# Shaping a nanobody against a HigA antidote protein

Our target, a HigA-family addiction module antidote protein from Betaproteobacteria: MNALNHPHPGLILREDVIVPLGLTVGDAVEKLGMSRTAFSRVINAKAGISPDLAIRLETAGISSARFWIALQAEYDLEKAKQHKQPKVARLMVKPALT

Our starting binder, a nanobody: QVQLQESGGGLVQPGGSLRLSCAASGFPFKFYNMYWVRQAPEKGLEWVSTINAEDGSTYYKDSVKGRFTVSRDNAKNTLYLQMNSLKPEDAAQYYCAKGRLIFGRRPDSIEEMTYRGQGTQVTVSS

Predicted starting complex, target first:
């Protein structure tokens, strides 16, 4: 029942980058300079793409760091919109005109 | 899941114009390269146009360059193909397609397209 318009960015990294490049987890972590555990959490949707990982992906020639950060931010926003928010009052009032 | 729905095809006279649309859902549309491909009867799929997600660059098959314009509206999750000066050889079933995220692959590679819609028919009377 989880029909998200936006798959988790780690799954996108796995399906659109890691798998098509034929990389093993071992190959990827060696090239990206991160632990197998940290990388595994990302590609299994247990952790988001951090800014550090986004920079490393850019350095590795895979899109820009800004692209990966934006992808993660859009996912986080979409996921947050799927649960109820409290009532929120406006912080702005109409300016007084004379 | 990924859904792509083409529309806007029809019958036009040579020299006429059509605007195709492709409504996308089930993926973060604005982050993906999008493609137009076409298939004439008894022929294989032919690449027509690509729009790059990151920088908005557009690419066209030589035979349509100057006549066709690809564009997208990320707020509406919609891809467009404006087709002007249509010729009989443009008659085909037109499909939009979702690519993978950006790598160093050719913009005209059909093999990198992962999903396509049902298509919309373009017919140009002779």
């Amino acid at each position: 029942m989880n029909a998200l318009n936006h798959p988790h960015p780690g799954l996108i990294l796995r399906e659109d980058v890691i798998v098509p490049l034929g990389l093993t987890v071992g190959d990827a972590v060696e090239k990206l300079g991160m632990s197998r555990t940290a990388f595994s959490r990302v590609i299994n949707a247990k952790a988001g793409i951090s800014p550090d990982l986004a920079i490393r992906l850019e350095t590795a020639g895979i899109s820009s760091a800004r692209f990966w950060i934006a992808l993660q931010a859009e996912y986080d926003l979409e996921k947050a919109k799927q649960h109820k928010q409290p009532k929120v009052a406006r912080l702005m009032v109409k300016p007084a005109l004379t | 899941q990924v859904q792509l729905q083409e529309s806007g095809g029809g019958l036009v006279q040579p020299g006429g114009s059509l605007r195709l649309s492709c409504a996308a859902s089930g993926f973060p549309f604005k982050f993906y390269n999008m493609y137009w491909v076409r298939q004439a009867p008894e022929k294989g799929l032919e690449w027509v146009s690509t729009i790059n997600a990151e920088d908005g660059s557009t690419y066209y098959k030589d035979s349509v360059k100057g006549r066709f314009t690809v564009s997208r509206d990320n707020a509406k999750n919609t891809l467009y193909l404006q087709m002007n000066s249509l010729k009989p050889e443009d008659a085909a079933q037109y499909y939009c397609a979702k690519g993978r995220l950006i790598f160093g692959r050719r913009p005209d590679s059909i093999e990198e397209m992962t999903y396509r819609g049902q298509g919309t028919q373009v017919t140009v009377s002779s």

The site is a largely helical, hydrophobic patch around target Phe67 and Leu71, flanked by the acidic Asp16 and Glu74. The nanobody meets it mainly with its CDR1 and CDR3 loops. We number residues sequentially along each chain, not by an antibody scheme.

All structures, and the effect of every swap, are computed rather than measured. Each mutant is built on the best design so far, the current lead.

## 1. Phe31Ile and Tyr32His

Against the current lead, Phe31Ile with Tyr32His likely loses heavily on binding. In CDR1, Phe31 lies against target Phe67, Ala70, Leu71 and Glu74, while binder Tyr32 hydrogen-bonds to target Asp16. The mutant cannot be placed reliably. Isoleucine may cover less of the patch and histidine may fall short of the acid, but we cannot separate the two.

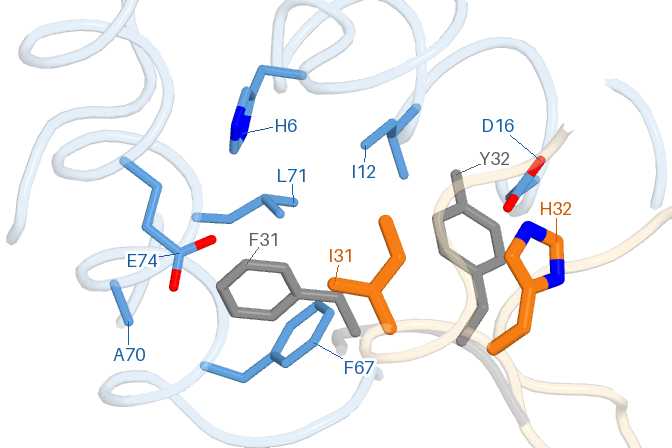
Phe31Ile and Tyr32His, with old side chains gray, new ones orange, and target residues, including Asp16, Phe67 and Leu71, blue. These views use one predicted model apiece and draw its polar contacts as dashes; the text counts only contacts that most of the models share.

## 2. Glu54Tyr and Ile102Thr

The predicted effect of Glu54Tyr with Ile102Thr on affinity is detrimental. Glu54, in CDR2, hydrogen-bonds to target Ser64 and leans on Phe67; Ile102, in CDR3, only grazes target Ser63 and Phe67. No trustworthy pose emerges. Losing the hydrogen bond could be responsible, as could making CDR3 more polar.

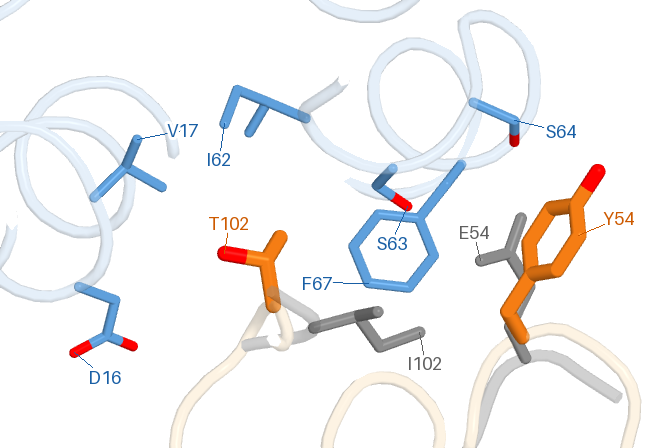
Glu54Tyr and Ile102Thr with target Ser63, Ser64 and Phe67.

## 3. Tyr32Val and Arg100Trp

Next come Tyr32Val and Arg100Trp; relative to the current lead, modelled binding deteriorates. Valine cannot reproduce the tyrosine's hydrogen bond to target Asp16, and tryptophan puts a rigid ring where the flexible CDR3 arginine rests on target Pro20. Either might hurt, though the new contacts are too uncertain to read.

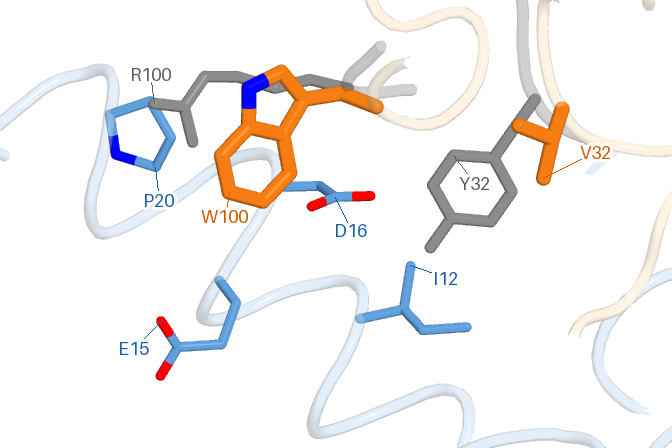
Tyr32Val and Arg100Trp with target Asp16 and Pro20.

## 4. Arg100Lys

Binding-wise, the Arg100Lys mutant is predicted to be essentially unchanged. Lysine keeps the positive charge but leaves target Pro20 and merely brushes Asp16, while binder Leu101 loses touch with target Ile12. Those lost contacts appear to count for little here. We keep arginine.

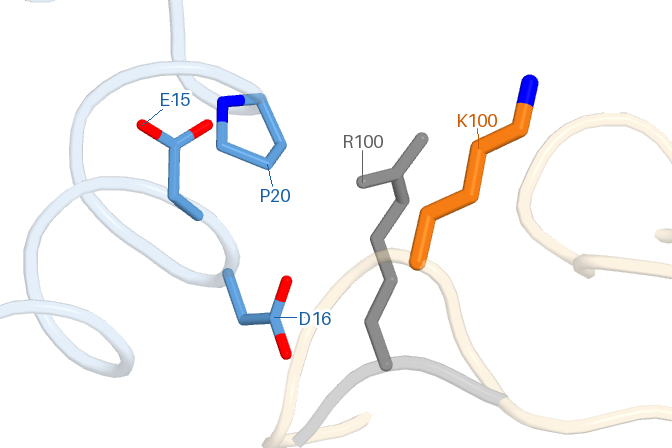
Arg100Lys with target Glu15, Asp16 and Pro20.

## 5. Pro28Asn and Phe31Leu

Pro28Asn with Phe31Leu in the binder is expected to lower affinity sharply. Pro28, in CDR1, nestles against target His6, Pro7 and Leu71, sharing that leucine with binder Phe31. The mutant finds no convincing position. Plausibly, a flexible amide and a smaller aliphatic group cannot rebuild the surface that the two rings present.

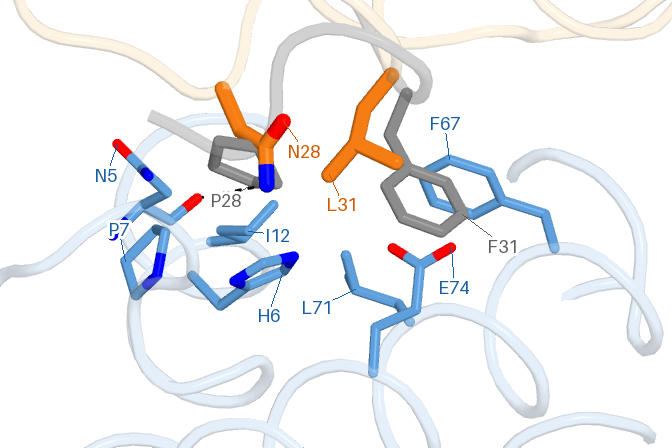
Pro28Asn and Phe31Leu with target His6, Pro7, Phe67 and Leu71.

## 6. Phe27Asp

Against the current lead, Phe27Asp likely loses on binding. Binder Phe27 makes a backbone-to-backbone hydrogen bond with target Asn5. Aspartate could in principle do the same, yet the pose becomes uncertain, so that contact doesn't explain the result. Perhaps the aromatic side chain helps hold CDR1 in shape.

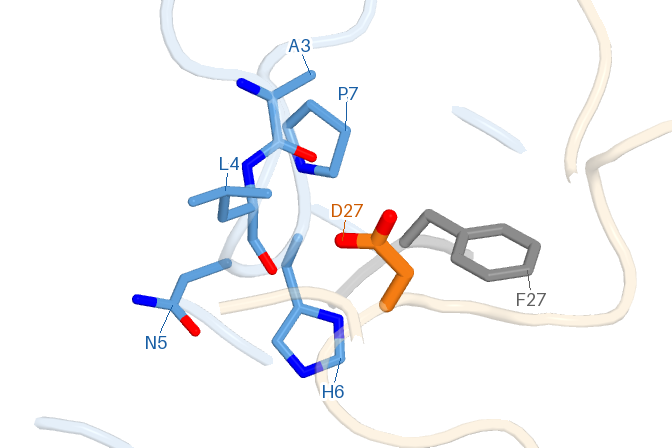
Phe27Asp with target Leu4, Asn5 and His6.

## 7. Phe103Tyr

For Phe103Tyr, computed binding stays about level with the current lead. This CDR3 phenylalanine only skims target Asp16. Tyrosine, with its added hydroxyl, hydrogen-bonds to that residue's backbone and settles against target Val17 and Ile62. The extra contacts bring no evident benefit, so we leave the swap behind.

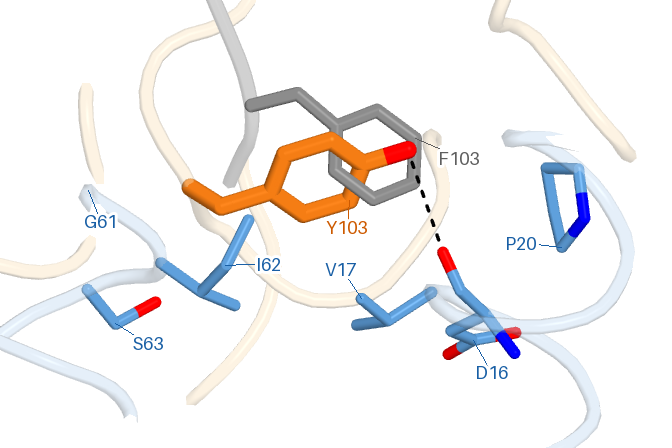
Phe103Tyr with target Asp16, Val17 and Ile62.

## 8. Gly26His and Phe103Ile

From Gly26His with Phe103Ile, we expect little effect on affinity. In CDR1, histidine turns glycine's glancing contact with target Leu4 and Asn5 into a backbone hydrogen bond to Asn5. In CDR3, isoleucine reaches target Val17 and Ile62, as tyrosine does. Again, more contact is not enough, and neither swap is kept.

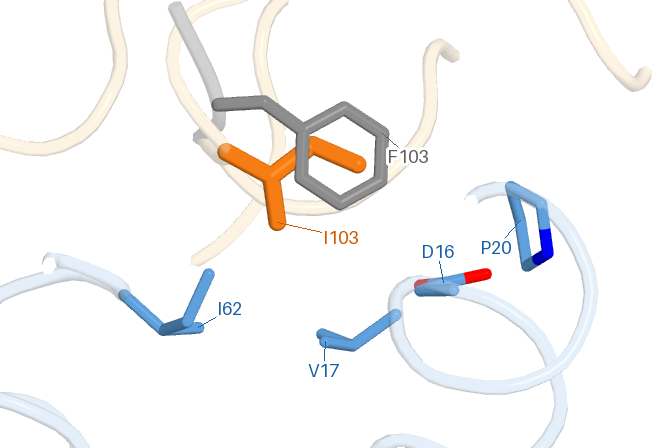
Phe103Ile with target Val17 and Ile62.

## 9. Phe31Pro and Leu101Trp

Binding-wise, the mutant carrying Phe31Pro and Leu101Trp is predicted to be severely impaired. Leu101, in CDR3, fits among target Ile12, Asp16, Phe67 and Trp68, so both swaps disturb the packing around target Phe67. Proline removes an aromatic face and constrains the backbone, while tryptophan may be too bulky. Without a dependable pose, this remains inference.

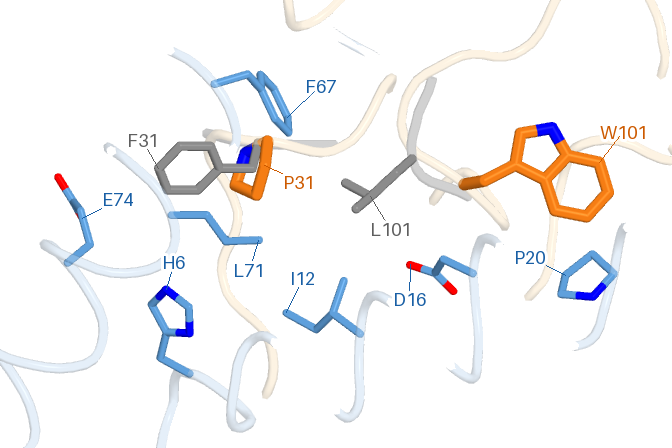
Phe31Pro and Leu101Trp laid onto the earlier design's pose, with target Ile12, Phe67 and Leu71.

## 10. Arg100Thr and Thr114Asn

Arg100Thr with Thr114Asn, both in CDR3, is expected to raise affinity. Threonine keeps arginine's contact with target Pro20 and adds Asp16. Binder position 114, previously without a stable partner, now hydrogen-bonds to that same aspartate. Binder Leu101 gains a backbone-to-backbone bond to it too, while releasing target Ile12.

Short polar side chains may let the loop close around the aspartate, though neither swap can take sole credit. This becomes the current lead.

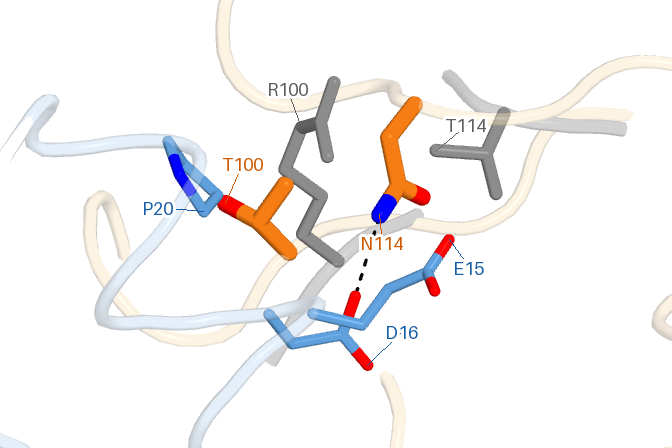
Arg100Thr and Thr114Asn with target Glu15, Asp16 and Pro20.

## 11. Phe27His and Leu101Tyr

Against the current lead, Phe27His with Leu101Tyr likely loses on binding by a wide margin. Binder Phe27 bonds to the backbone of target Asn5, and binder Leu101 sits against target Asp16, Phe67 and Trp68. The mutant has no well-defined placement. Tyrosine may crowd the leucine's niche, and histidine may support CDR1 less well.

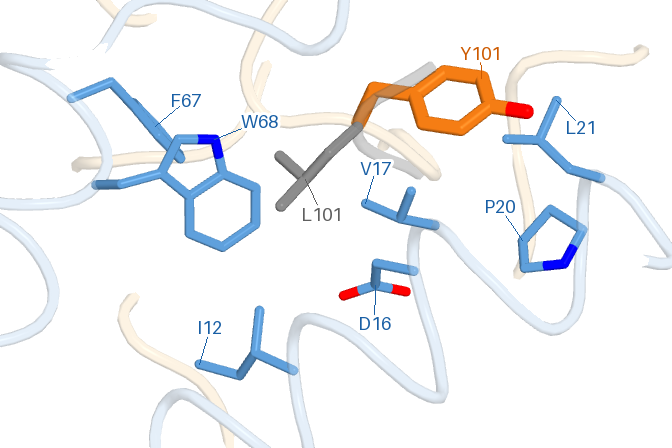
Leu101Tyr laid onto the earlier design's pose, with target Asp16, Phe67 and Trp68.

## 12. Ile102Phe

The predicted effect of Ile102Phe on affinity is detrimental. In the current lead, binder Ile102 rests on target Val17, Pro20 and Leu21. Phenylalanine trades Pro20 for target Ile62, and binder Leu101 picks up target Val17 and a backbone bond with Ser63.

Meanwhile, binder Phe27 loses its bond to target Asn5, and binder Tyr32 and Thr100 stop pressing against target Asp16. The larger ring seems to shift the whole interface. We keep isoleucine.

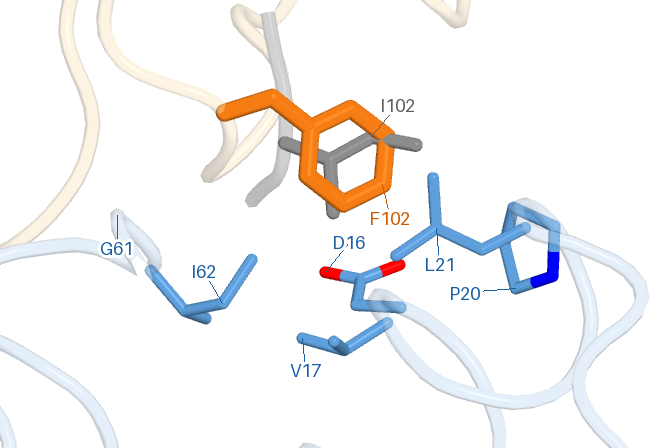
Ile102Phe with target Val17, Pro20, Leu21 and Ile62.

## 13. Pro28Glu and Lys30His

With Pro28Glu and Lys30His, modelled binding deteriorates steeply relative to the current lead. Binder Pro28 now contacts target His6, Ile12 and Leu71, and binder Lys30 forms a salt bridge with target Glu74. We cannot trust the mutant's pose, but glutamate would bring charge to a largely nonpolar spot, and mostly neutral histidine would probably forfeit the bridge.

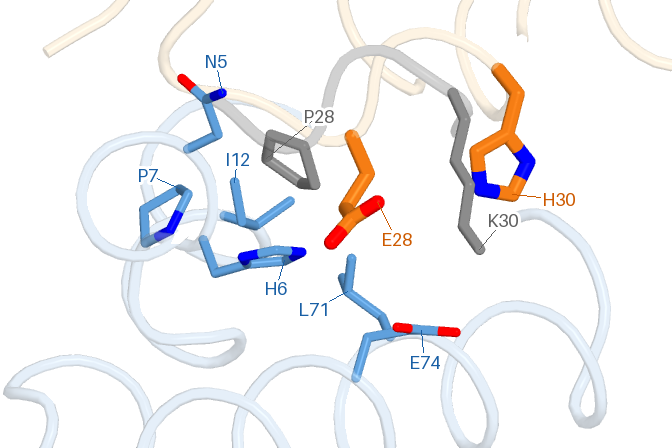
Pro28Glu and Lys30His with target His6, Leu71 and Glu74.

## 14. Phe103Pro and Glu112Asn

Binding-wise, the mutant carrying Phe103Pro and Glu112Asn is predicted to be improved. Neither CDR3 position holds a lasting target contact beforehand, and afterwards only the proline just reaches target Gly61 and Ile62. Contacts don't explain the gain; a stiffer loop or the removal of a negative charge might. We carry both swaps forward.

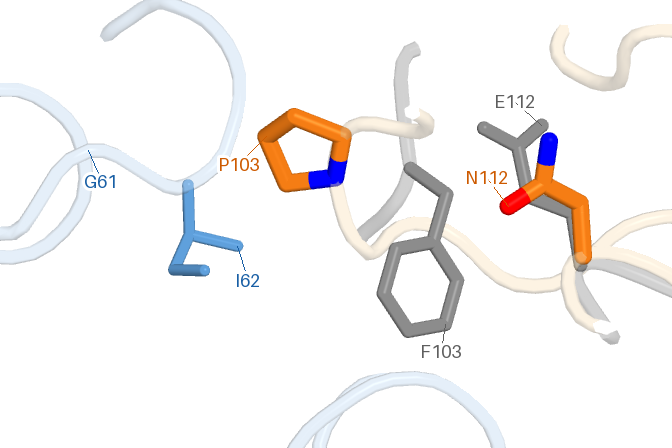
Phe103Pro and Glu112Asn with target Gly61 and Ile62.

## 15. Gly104Ser

Gly104Ser in the binder is expected to raise affinity. Neither residue consistently touches the target, and binder Tyr115 even loses its hydrogen bond and packing with target Glu15. The contacts offer no explanation, although replacing glycine may restrain CDR3 in a useful shape. Serine joins the current lead.

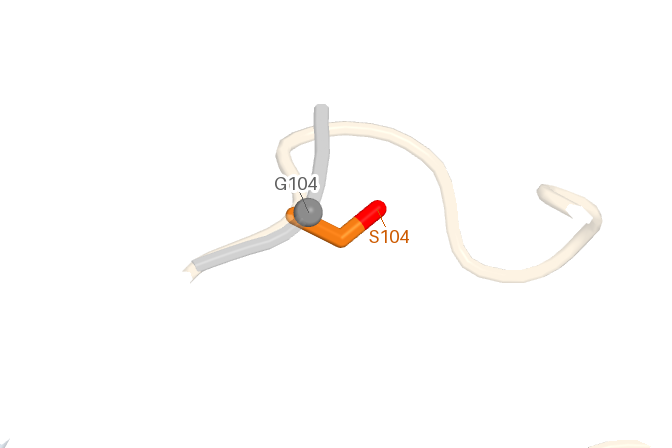
Gly104Ser, with no target residue close enough to draw.

## 16. Ile102Leu

Against the current lead, Ile102Leu likely ties on binding. Isoleucine here lies against target Pro20 and Leu21; leucine keeps both and adds Val17. This hydrophobic surface appears to accept either branching pattern at the same size. Isoleucine stays.

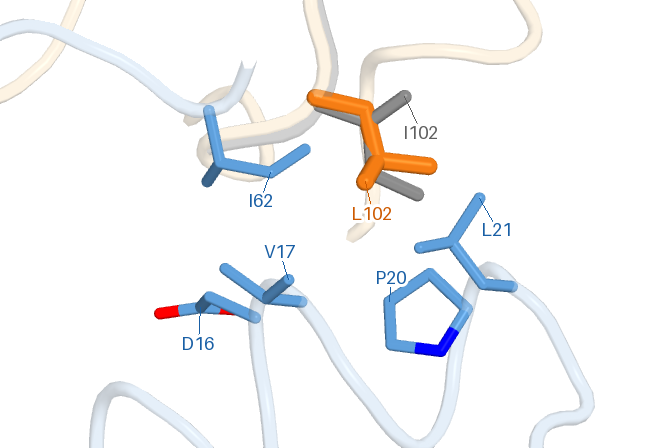
Ile102Leu with target Val17, Pro20 and Leu21.

## 17. Phe31Leu and Leu101Trp

The computed effect of Phe31Leu with Leu101Trp on affinity is strongly detrimental. The original residues share target Phe67, with the phenylalanine also covering Leu71 and the leucine Trp68. No credible arrangement emerges for the mutant. Enlarging one side chain apparently cannot make up for shrinking the other, which suggests that shape matters alongside hydrophobicity.

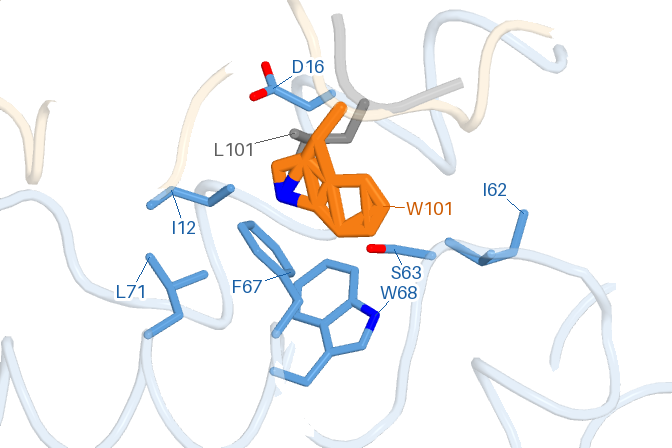
Leu101Trp with target Asp16, Phe67 and Trp68.

## What this target wants

The best design is mutant 15, carrying Arg100Thr, Phe103Pro, Gly104Ser, Glu112Asn and Thr114Asn, all in CDR3. It is predicted to bind far better than the start, although its modelled interface is only moderately certain.

Its sequence: QVQLQESGGGLVQPGGSLRLSCAASGFPFKFYNMYWVRQAPEKGLEWVSTINAEDGSTYYKDSVKGRFTVSRDNAKNTLYLQMNSLKPEDAAQYYCAKGTLIPSRRPDSIENMNYRGQGTQVTVSS

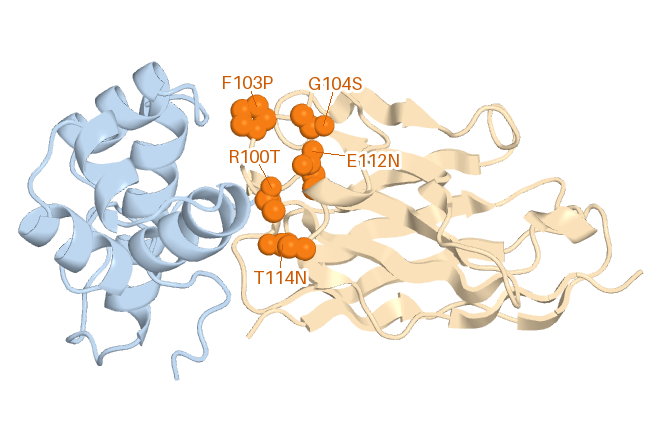
The final complex, with the target pale blue, the binder pale orange, and side chains that differ from the start as orange spheres.

The predictions favor a closely fitted hydrophobic core: binder Pro28 against target His6, Ile12 and Leu71, aromatic binder Phe31 over target Phe67 and Leu71, and aliphatic binder Leu101 against target Phe67 and Trp68. Every mutant that alters this trio fares far worse, though each carries two swaps. Alongside it, they favor keeping binder Phe27, a positive Lys30 facing target Glu74, and isoleucine or leucine at binder position 102 for target Pro20 and Leu21.

They also favor polar partners around target Asp16. In the final model, the binder supplies hydrogen bonds from Tyr32, Asn114 and the Leu101 backbone, a salt bridge from Lys98, and compact packing from Thr100. Nearby, binder Pro103 and Ser104 may help by shaping the loop.

The predictions argue against large aromatics at binder positions 101 and 102, acids at 27 and 28, and smaller residues at 31. They also caution against judging a swap by its added contacts alone, since several such swaps only tie, while one that adds none improves the design.